Designing a minibinder for an LprI-like domain

The surface that the binder covered had two parts: a helical face where tyrosines and an isoleucine lay among polar and acidic side chains, and a short neighbouring strand with backbone groups free for pairing. The target was a lysozyme inhibitor LprI-like N-terminal domain-containing protein, and the design was a 65-residue minibinder. All structures and binding effects here were predicted by a model, and none was measured in an experiment.

Target sequence: MRRIILSLICGAMATLSYADNCDNARNTYDDIYCTNKIYASADADLNKNYQQLRKQLNETQQKILKKSQLAWIRHRDAECTDDVQSSVNVQCRLTTTQERNNWLQERIRECQTVGCKTTRLSE

Starting binder: VVNGKDRQYFIVLKQKDSYAVYVADSKKSKNPQNVAEAKSKEELKKLLEKKFSKEQVEFLMSLIQ

Computed backbone of the complex, before any changes:
């Protein structure tokens, strides 16, 4: 009786595990699919957060933010990419992208509370 | 949260007439896992679209540049 109930709960938990847990992938394809989803999601969040912040800025602030973002991209690529082997360290890419997402979210909250501080947009 | 295996590298090989994507634990791995390979970026994208979502394909294609 309890095993039947747990089976129904496991179905719901499998959906949640599919979203954010890669520890027990069954094969190489499932492992690559799951980890690639995490990296792709972080990259999509970066673009979404950048656009959300940009919408709260005036034209001068938007130019400063764009310059800052391009500089950040160059730094990320220099840190995480090996041009000789044409390879990307994806753990490095994920970590730096999540840090930038946190910074973008902090700037968004700042704009929504005390106002956008132009000097913080170049960090 | 990434709690899976220590995935260190996507190895993107741009050669004279082909593109390939591999996944490896290090740059010097003797057993990199092939994800896809094609003669052009357009063919590579079509192969990736058979295996991955739109967002995942966009991420993988961004690594070639």
């Amino acid at each position: 009786m309890r095993r039947i109930i747990l089976s129904l709960i496991c179905g719901a938990m499998a959906t949640l595990s599919y979203a954010d847990n890669c520890d027990n992938a069954r094969n190489t394809y499932d492992d690559i699919y799951c980890t690639n989803k995490i990296y792709a999601s972080a990259d999509a969040d970066l673009n979404k957060n950048y656009q959300q912040l940009r919408k709260q800025l005036n034209e001068t602030q938007q130019k400063i933010l764009k310059k800052s973002q391009l500089a950040w991209i160059r730094h990320r690529d220099a840190e995480c990419t090996d041009d000789v082997q044409s390879s990307v360290n994806v753990q490095c890419r994920l970590t730096t992208t999540q840090e930038r997402n946190n910074w973008l979210q902090e700037r968004i909250r700042e704009c929504q509370t005390v106002g956008c501080k132009t000097t913080r947009l170049s960090e | 949260v990434v709690n899976g295996k220590d995935r260190q590298y996507f190895i993107v090989l741009k050669q004279k007439d082909s593109y390939a994507v591999y996944v490896a634990d290090s740059k010097k791995s003797k057993n990199p896992q092939n994800v896809a390979e094609a003669k052009s970026k357009e063919e590579l994208k079509k192969l990736l679209e058979k295996k991955f979502s739109k967002e995942q394909v966009e991420f993988l294609m961004s690594l070639i540049q």

Each mutant was made from, and compared with, the best design so far, called the reference. Mutations were always in the binder.

1. Y9S replaced a tyrosine in the binder's first strand that lay against target residues S87, V88 and N89. The model rated the mutant less likely to bind. It could not place the binder with confidence, so the new contacts were unknown, but serine was probably too small to cover the target strand as the ring had.

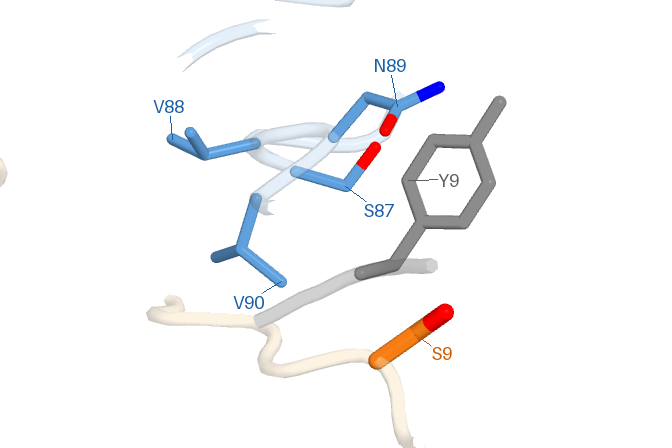
Y9S overlaid on the reference pose, with the old side chain in gray, the new one in orange and target residues S87, V88, N89 and V90 in blue. In every panel, a dashed line is a polar contact in that particular model; the text counts only contacts that most of the models share.

2. F10L changed the next strand residue, which touched the target's N36, Y39 and V90 and formed a backbone hydrogen bond with V88. Predicted binding became less likely, and no reliable pose emerged. In these surroundings, the smaller leucine may have left space unfilled.

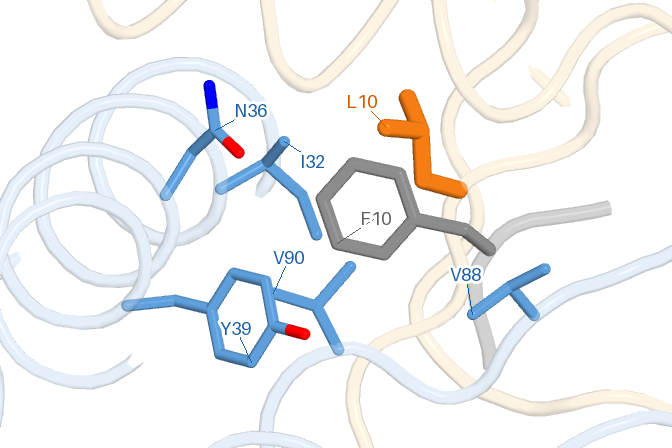
F10L with target residues I32, N36, Y39, V88 and V90.

3. E55S shortened a glutamate in the binder's second helix that only grazed the target's A40 and A44. By the model, this mutant was less likely to bind. Its placement was uncertain, and such faint original contacts did not explain the loss.

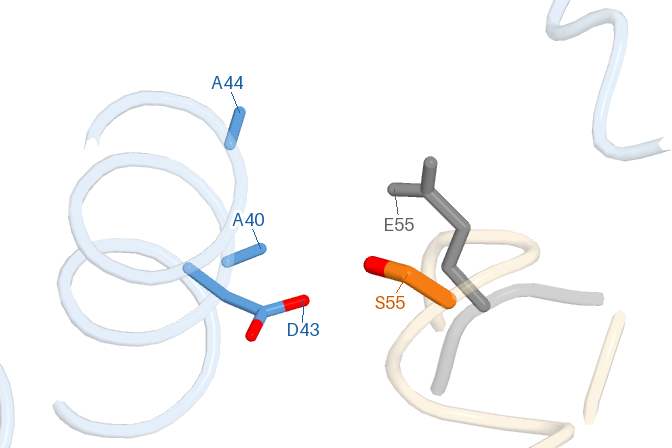
E55S with target residues A40, D43 and A44.

4. L63M altered a leucine further along that helix, where it rested on the target's V88. Binding was computed to be less likely, with no trustworthy complex to inspect. Methionine is also hydrophobic, so its different shape or greater flexibility may have been the cost.

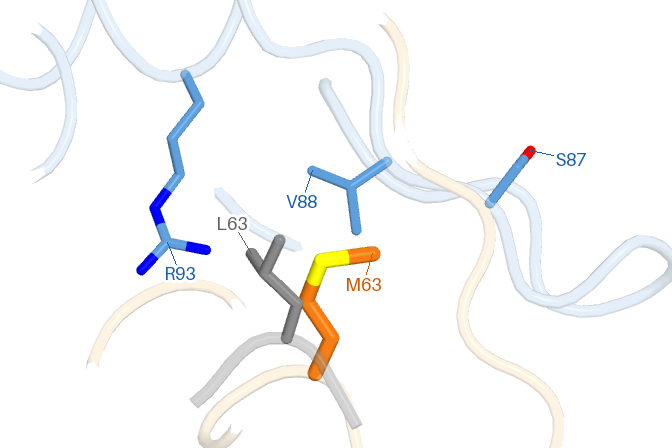
L63M overlaid on the reference pose near target residues S87, V88 and R93.

5. K5Y and K51Y turned two lysines into tyrosines. K5, in a loop, brushed the target's D31 and Q91, while K51, in the first helix, had a backbone hydrogen bond to Y29. The pair left the design less likely to bind in the prediction. Without a dependable pose, the effects of added bulk and lost charge could not be separated.

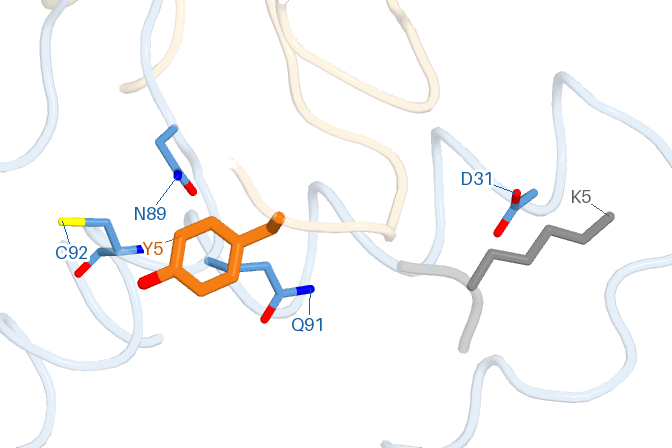
K5Y overlaid on the reference pose near target residues D31, N89, Q91 and C92.

6. Q33V and Q56M made two glutamines nonpolar. Q33, in the third strand, touched the target's T28. Q56, in the second helix, lay against Y33, N36 and K37 and hydrogen-bonded to the Y33 backbone. The model judged binding less likely and settled on no clear arrangement. Methionine could not replace the amide's hydrogen bond, but either mutation might have been responsible.

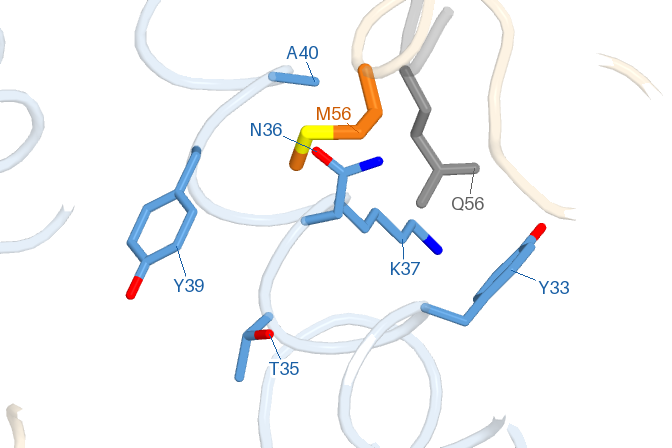
Q56M overlaid on the reference pose near target residues Y33, N36, K37 and Y39.

7. N3S and E55L changed a loop asparagine that touched the target's D23 and the glutamate at the edge of A40 and A44. This mutant came out less likely to bind, by the model. Its position on the target was unresolved, leaving no structural explanation.

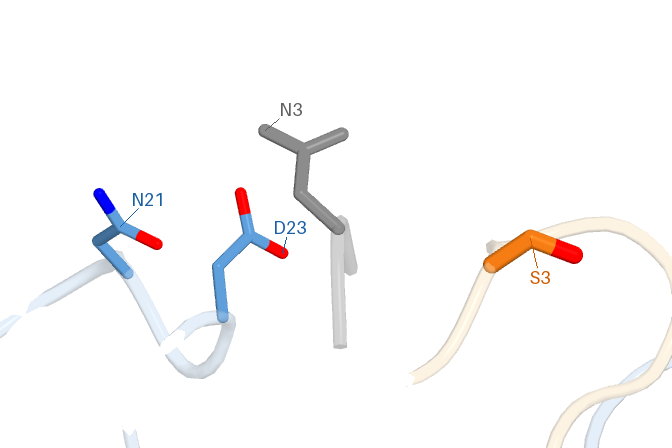
N3S overlaid on the reference pose near target residues N21 and D23.

8. E55S and Q56M altered neighbours in the second helix, one skimming the target's A40 and A44, the other meeting Y33, N36 and K37. The predicted likelihood of binding fell, and the pose was doubtful. E55S had already fared badly alone, and adding methionine did not restore it to the level of the reference.

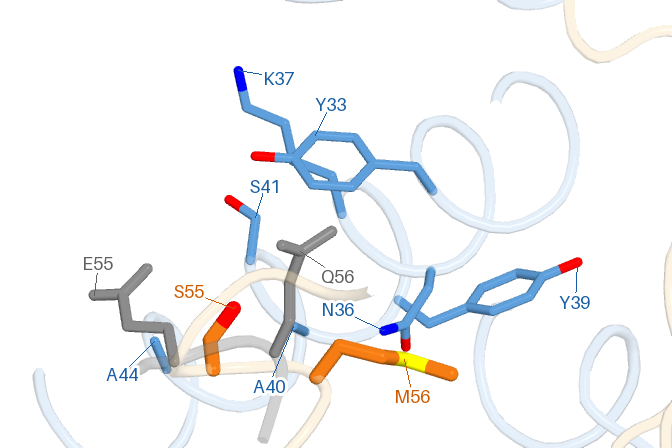
E55S and Q56M overlaid on the reference pose near target residues Y33, N36, K37, A40 and A44.

9. V12A and E55S trimmed a first-strand valine, whose backbone paired with the target's S86, and the glutamate near A40 and A44. The model found the mutant less likely to bind and gave no firm placement. Alanine can make the same backbone bond but favors strands less than valine does. E55S alone could also have accounted for the result.

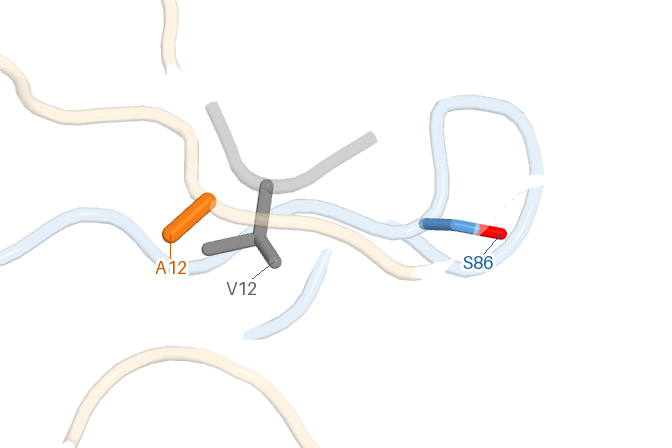
V12A with target residue S86.

10. Q8R and Q56M changed a loop glutamine that shared a backbone hydrogen bond with the target's V90, and the helix glutamine beside Y33, N36 and K37. Binding was less likely according to the model. No credible complex showed whether the long, charged arginine or the methionine was the difficulty.

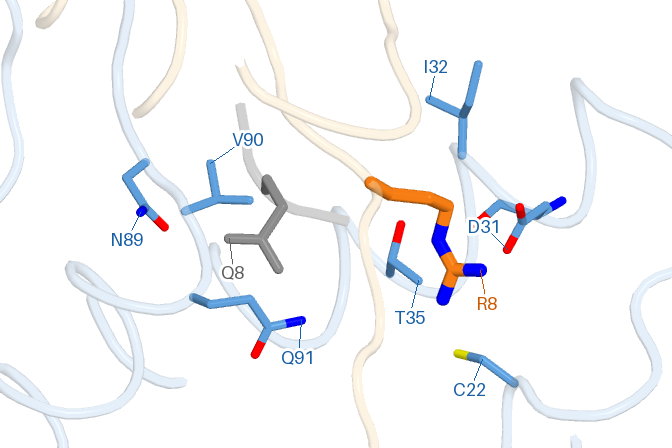
Q8R overlaid on the reference pose near target residues D31, I32, T35 and V90.

11. Y9M and V35F removed the ring lying on the target's S87, V88 and N89, and added one in the third strand, where valine just reached I32. The mutant was predicted to be less likely to bind, and its contacts could not be assigned. Together with Y9S, this suggested that the tyrosine was useful, although crowding by the new phenylalanine was also possible.

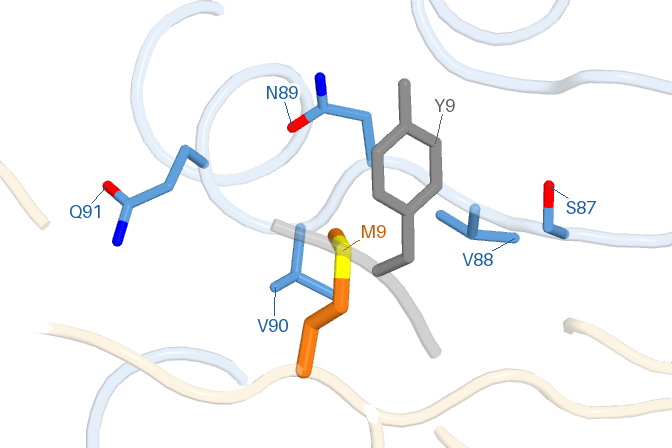
Y9M overlaid on the reference pose near target residues S87 through Q91.

12. F10L and Q56M replaced the strand phenylalanine that touched the target's N36, Y39 and V90, and the helix glutamine that touched Y33, N36 and K37. By the model, this mutant was far more likely to bind, and it became the reference, carrying both mutations forward. The binder shifted on the target. Its L10 kept the backbone bond to V88 and met I32 and V90, while M56 settled against Y39 and V90. Binder Q8 gained contact with T35, and V23 and V35 both reached the target's Y29. In exchange, binder Y9, I11 and F52 lost their packing against V88, S87 and Y33, respectively. F10L had hurt alone, and Q56M had appeared only in losing pairs, so context mattered. Plausibly, the smaller leucine made room for methionine beside Y39 and V90, though Q56M was never tried by itself.

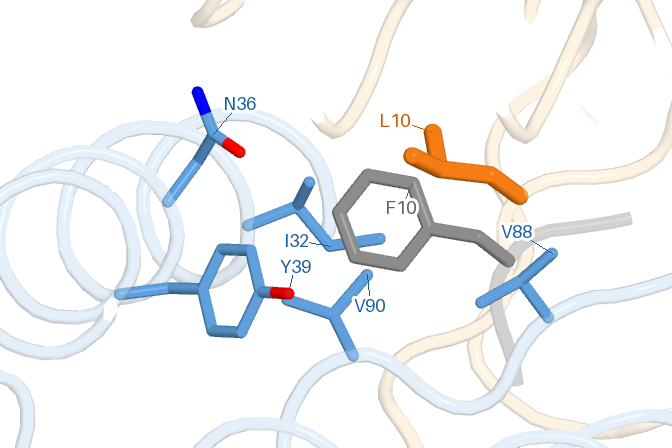
F10L among target residues I32, N36, Y39, V88 and V90.

13. V1N and D6Y changed the binder's opening loop, where V1 had no lasting contact and D6 hydrogen-bonded to the target's N89. The model considered the mutant about as likely to bind as the reference, which was kept. The new asparagine grazed Q91, the tyrosine found no stable partner, and binder K51 gained packing and a hydrogen bond with the target's Y33. The bond to N89 was perhaps dispensable, or its loss was offset.

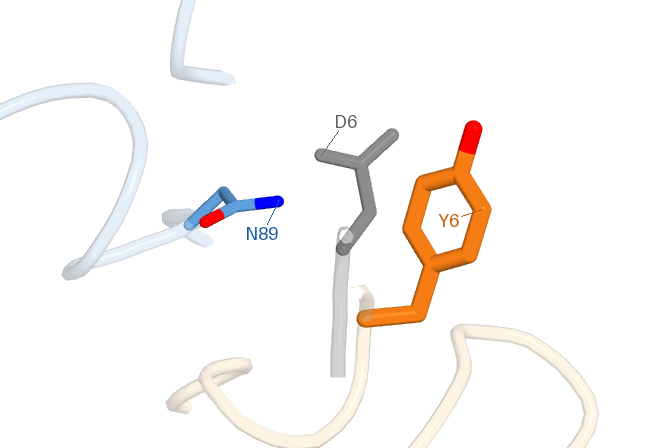
D6Y with target residue N89.

14. L10Y and M56N put polar groups where leucine had touched the target's I32 and V90, and methionine Y39 and V90. Binding became far less likely in the model, which produced no convincing pose. A bulky phenol and a short amide probably suited this hydrophobic patch poorly, although their separate effects were unknown.

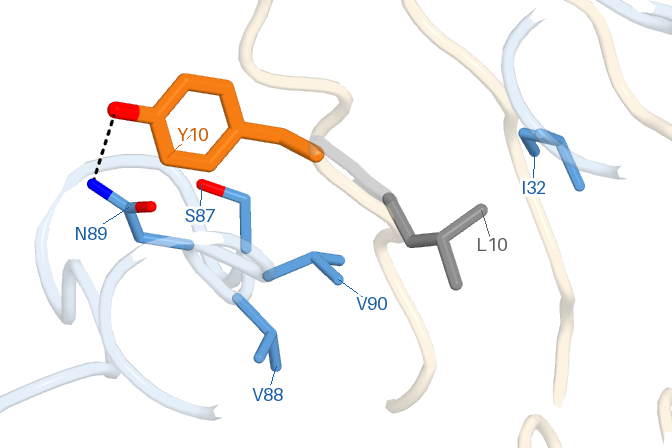
L10Y with target residues I32, S87, V88, N89 and V90.

15. K51L replaced the first-helix lysine, which now had a hydrogen bond to the target's Y29 and a backbone hydrogen bond to N36. The mutant was more likely to bind, by the model, and became the new reference. Leucine nestled against Y29 and Y33, suggesting that these rings were better served by a compact nonpolar partner than by a charged one. Elsewhere, binder Q8 traded a hydrogen bond with T35 for one with N36, and packing against D31 for V90. Binder Q33 gained a hydrogen bond to T28, while L10 lost touch with I32.

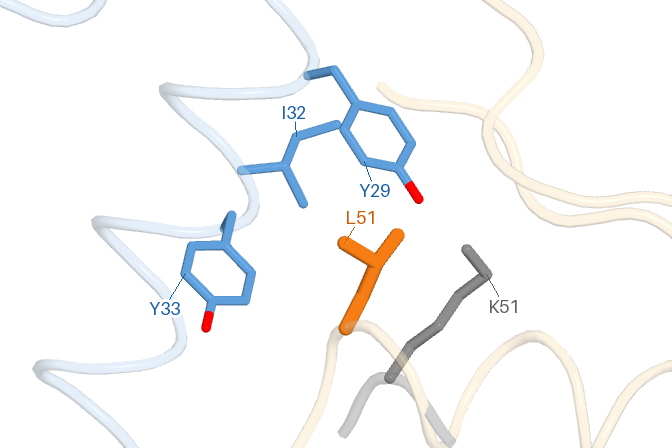
K51L with target residues Y29, I32 and Y33.

16. Q8L changed the loop glutamine that now hydrogen-bonded to the target's D31 and N36, lay against I32, T35 and V90, and paired with the V90 backbone. The model made this mutant less likely to bind. Leucine kept the backbone bond and touched D31, I32, T35 and V90, but both side-chain hydrogen bonds were gone, which was the likely cost. Other contacts moved too: binder R7 gained a salt bridge with D31, for example, while L51 came away from Y29.

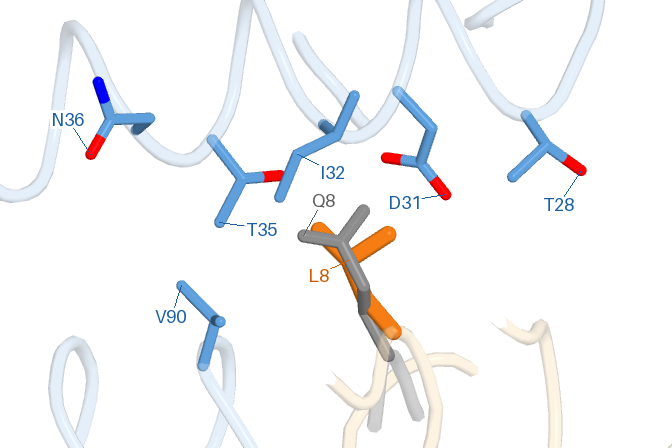
Q8L with target residues T28, D31, I32, T35, N36 and V90.

17. F52L and E55R changed a loop phenylalanine resting on the target's I32 and N36, and the second-helix glutamate. That glutamate now formed salt bridges with the target's R76 and R93, hydrogen-bonded to Y39 and sat close to the like-charged D43. The mutant was far less likely to bind, according to the model. The binder moved, leaving L52 only brushing N36, and R55 only brushing D43 and N47. Reversing a charge beside two arginines probably outweighed any relief near D43, but losing the phenylalanine ring may also have mattered.

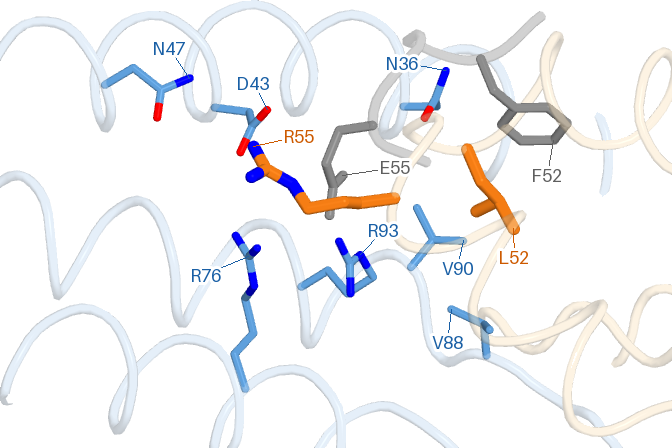
F52L and E55R with target residues N36, D43, N47, R76 and R93.

The best design was mutant 15, which carried F10L, K51L and Q56M. The model rated it far more likely to bind than the starting design and was confident in its interface.

Final binder: VVNGKDRQYLIVLKQKDSYAVYVADSKKSKNPQNVAEAKSKEELKKLLEKLFSKEMVEFLMSLIQ

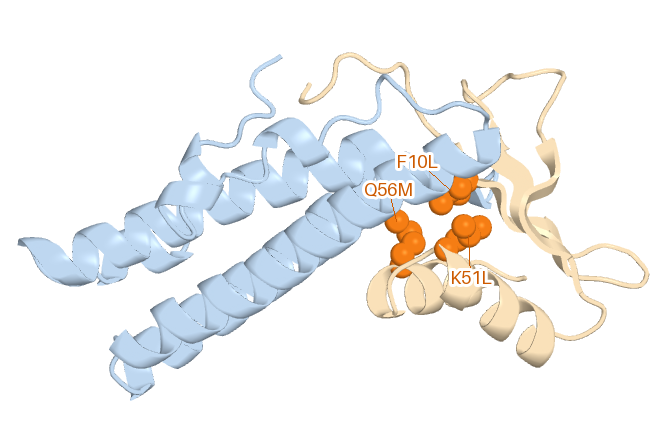
The whole final complex, with the target in pale blue, the binder in pale orange and the side chains that differ from the start as orange spheres.

The predictions favored a binder that paired with the target's strand while covering the helical face beside it. Binder positions 8, 10 and 12 supplied backbone hydrogen bonds to the target's V90, V88 and S86, and tyrosine at position 9 lay against N89. Nonpolar side chains suited the centre: leucine at 10 together with methionine at 56 for the target's V90 and Y39, leucine at 51 for Y29 and Y33, and phenylalanine at 52 for I32 and N36. Binder F59 and L63 extended the packing toward the target's T81.

Around that centre, the predictions favored specific polar partners: glutamine at binder position 8 for the target's D31 and N36, and glutamate at 55 for Y39, R76 and R93. They argued against shrinking Y9, making position 8 nonpolar, putting methionine at 63, removing the acid at 55, or introducing leucine at 10 while glutamine remained at 56. The pairs most to be avoided were polar replacements at 10 and 56, and a positive charge at 55 combined with a smaller side chain at 52.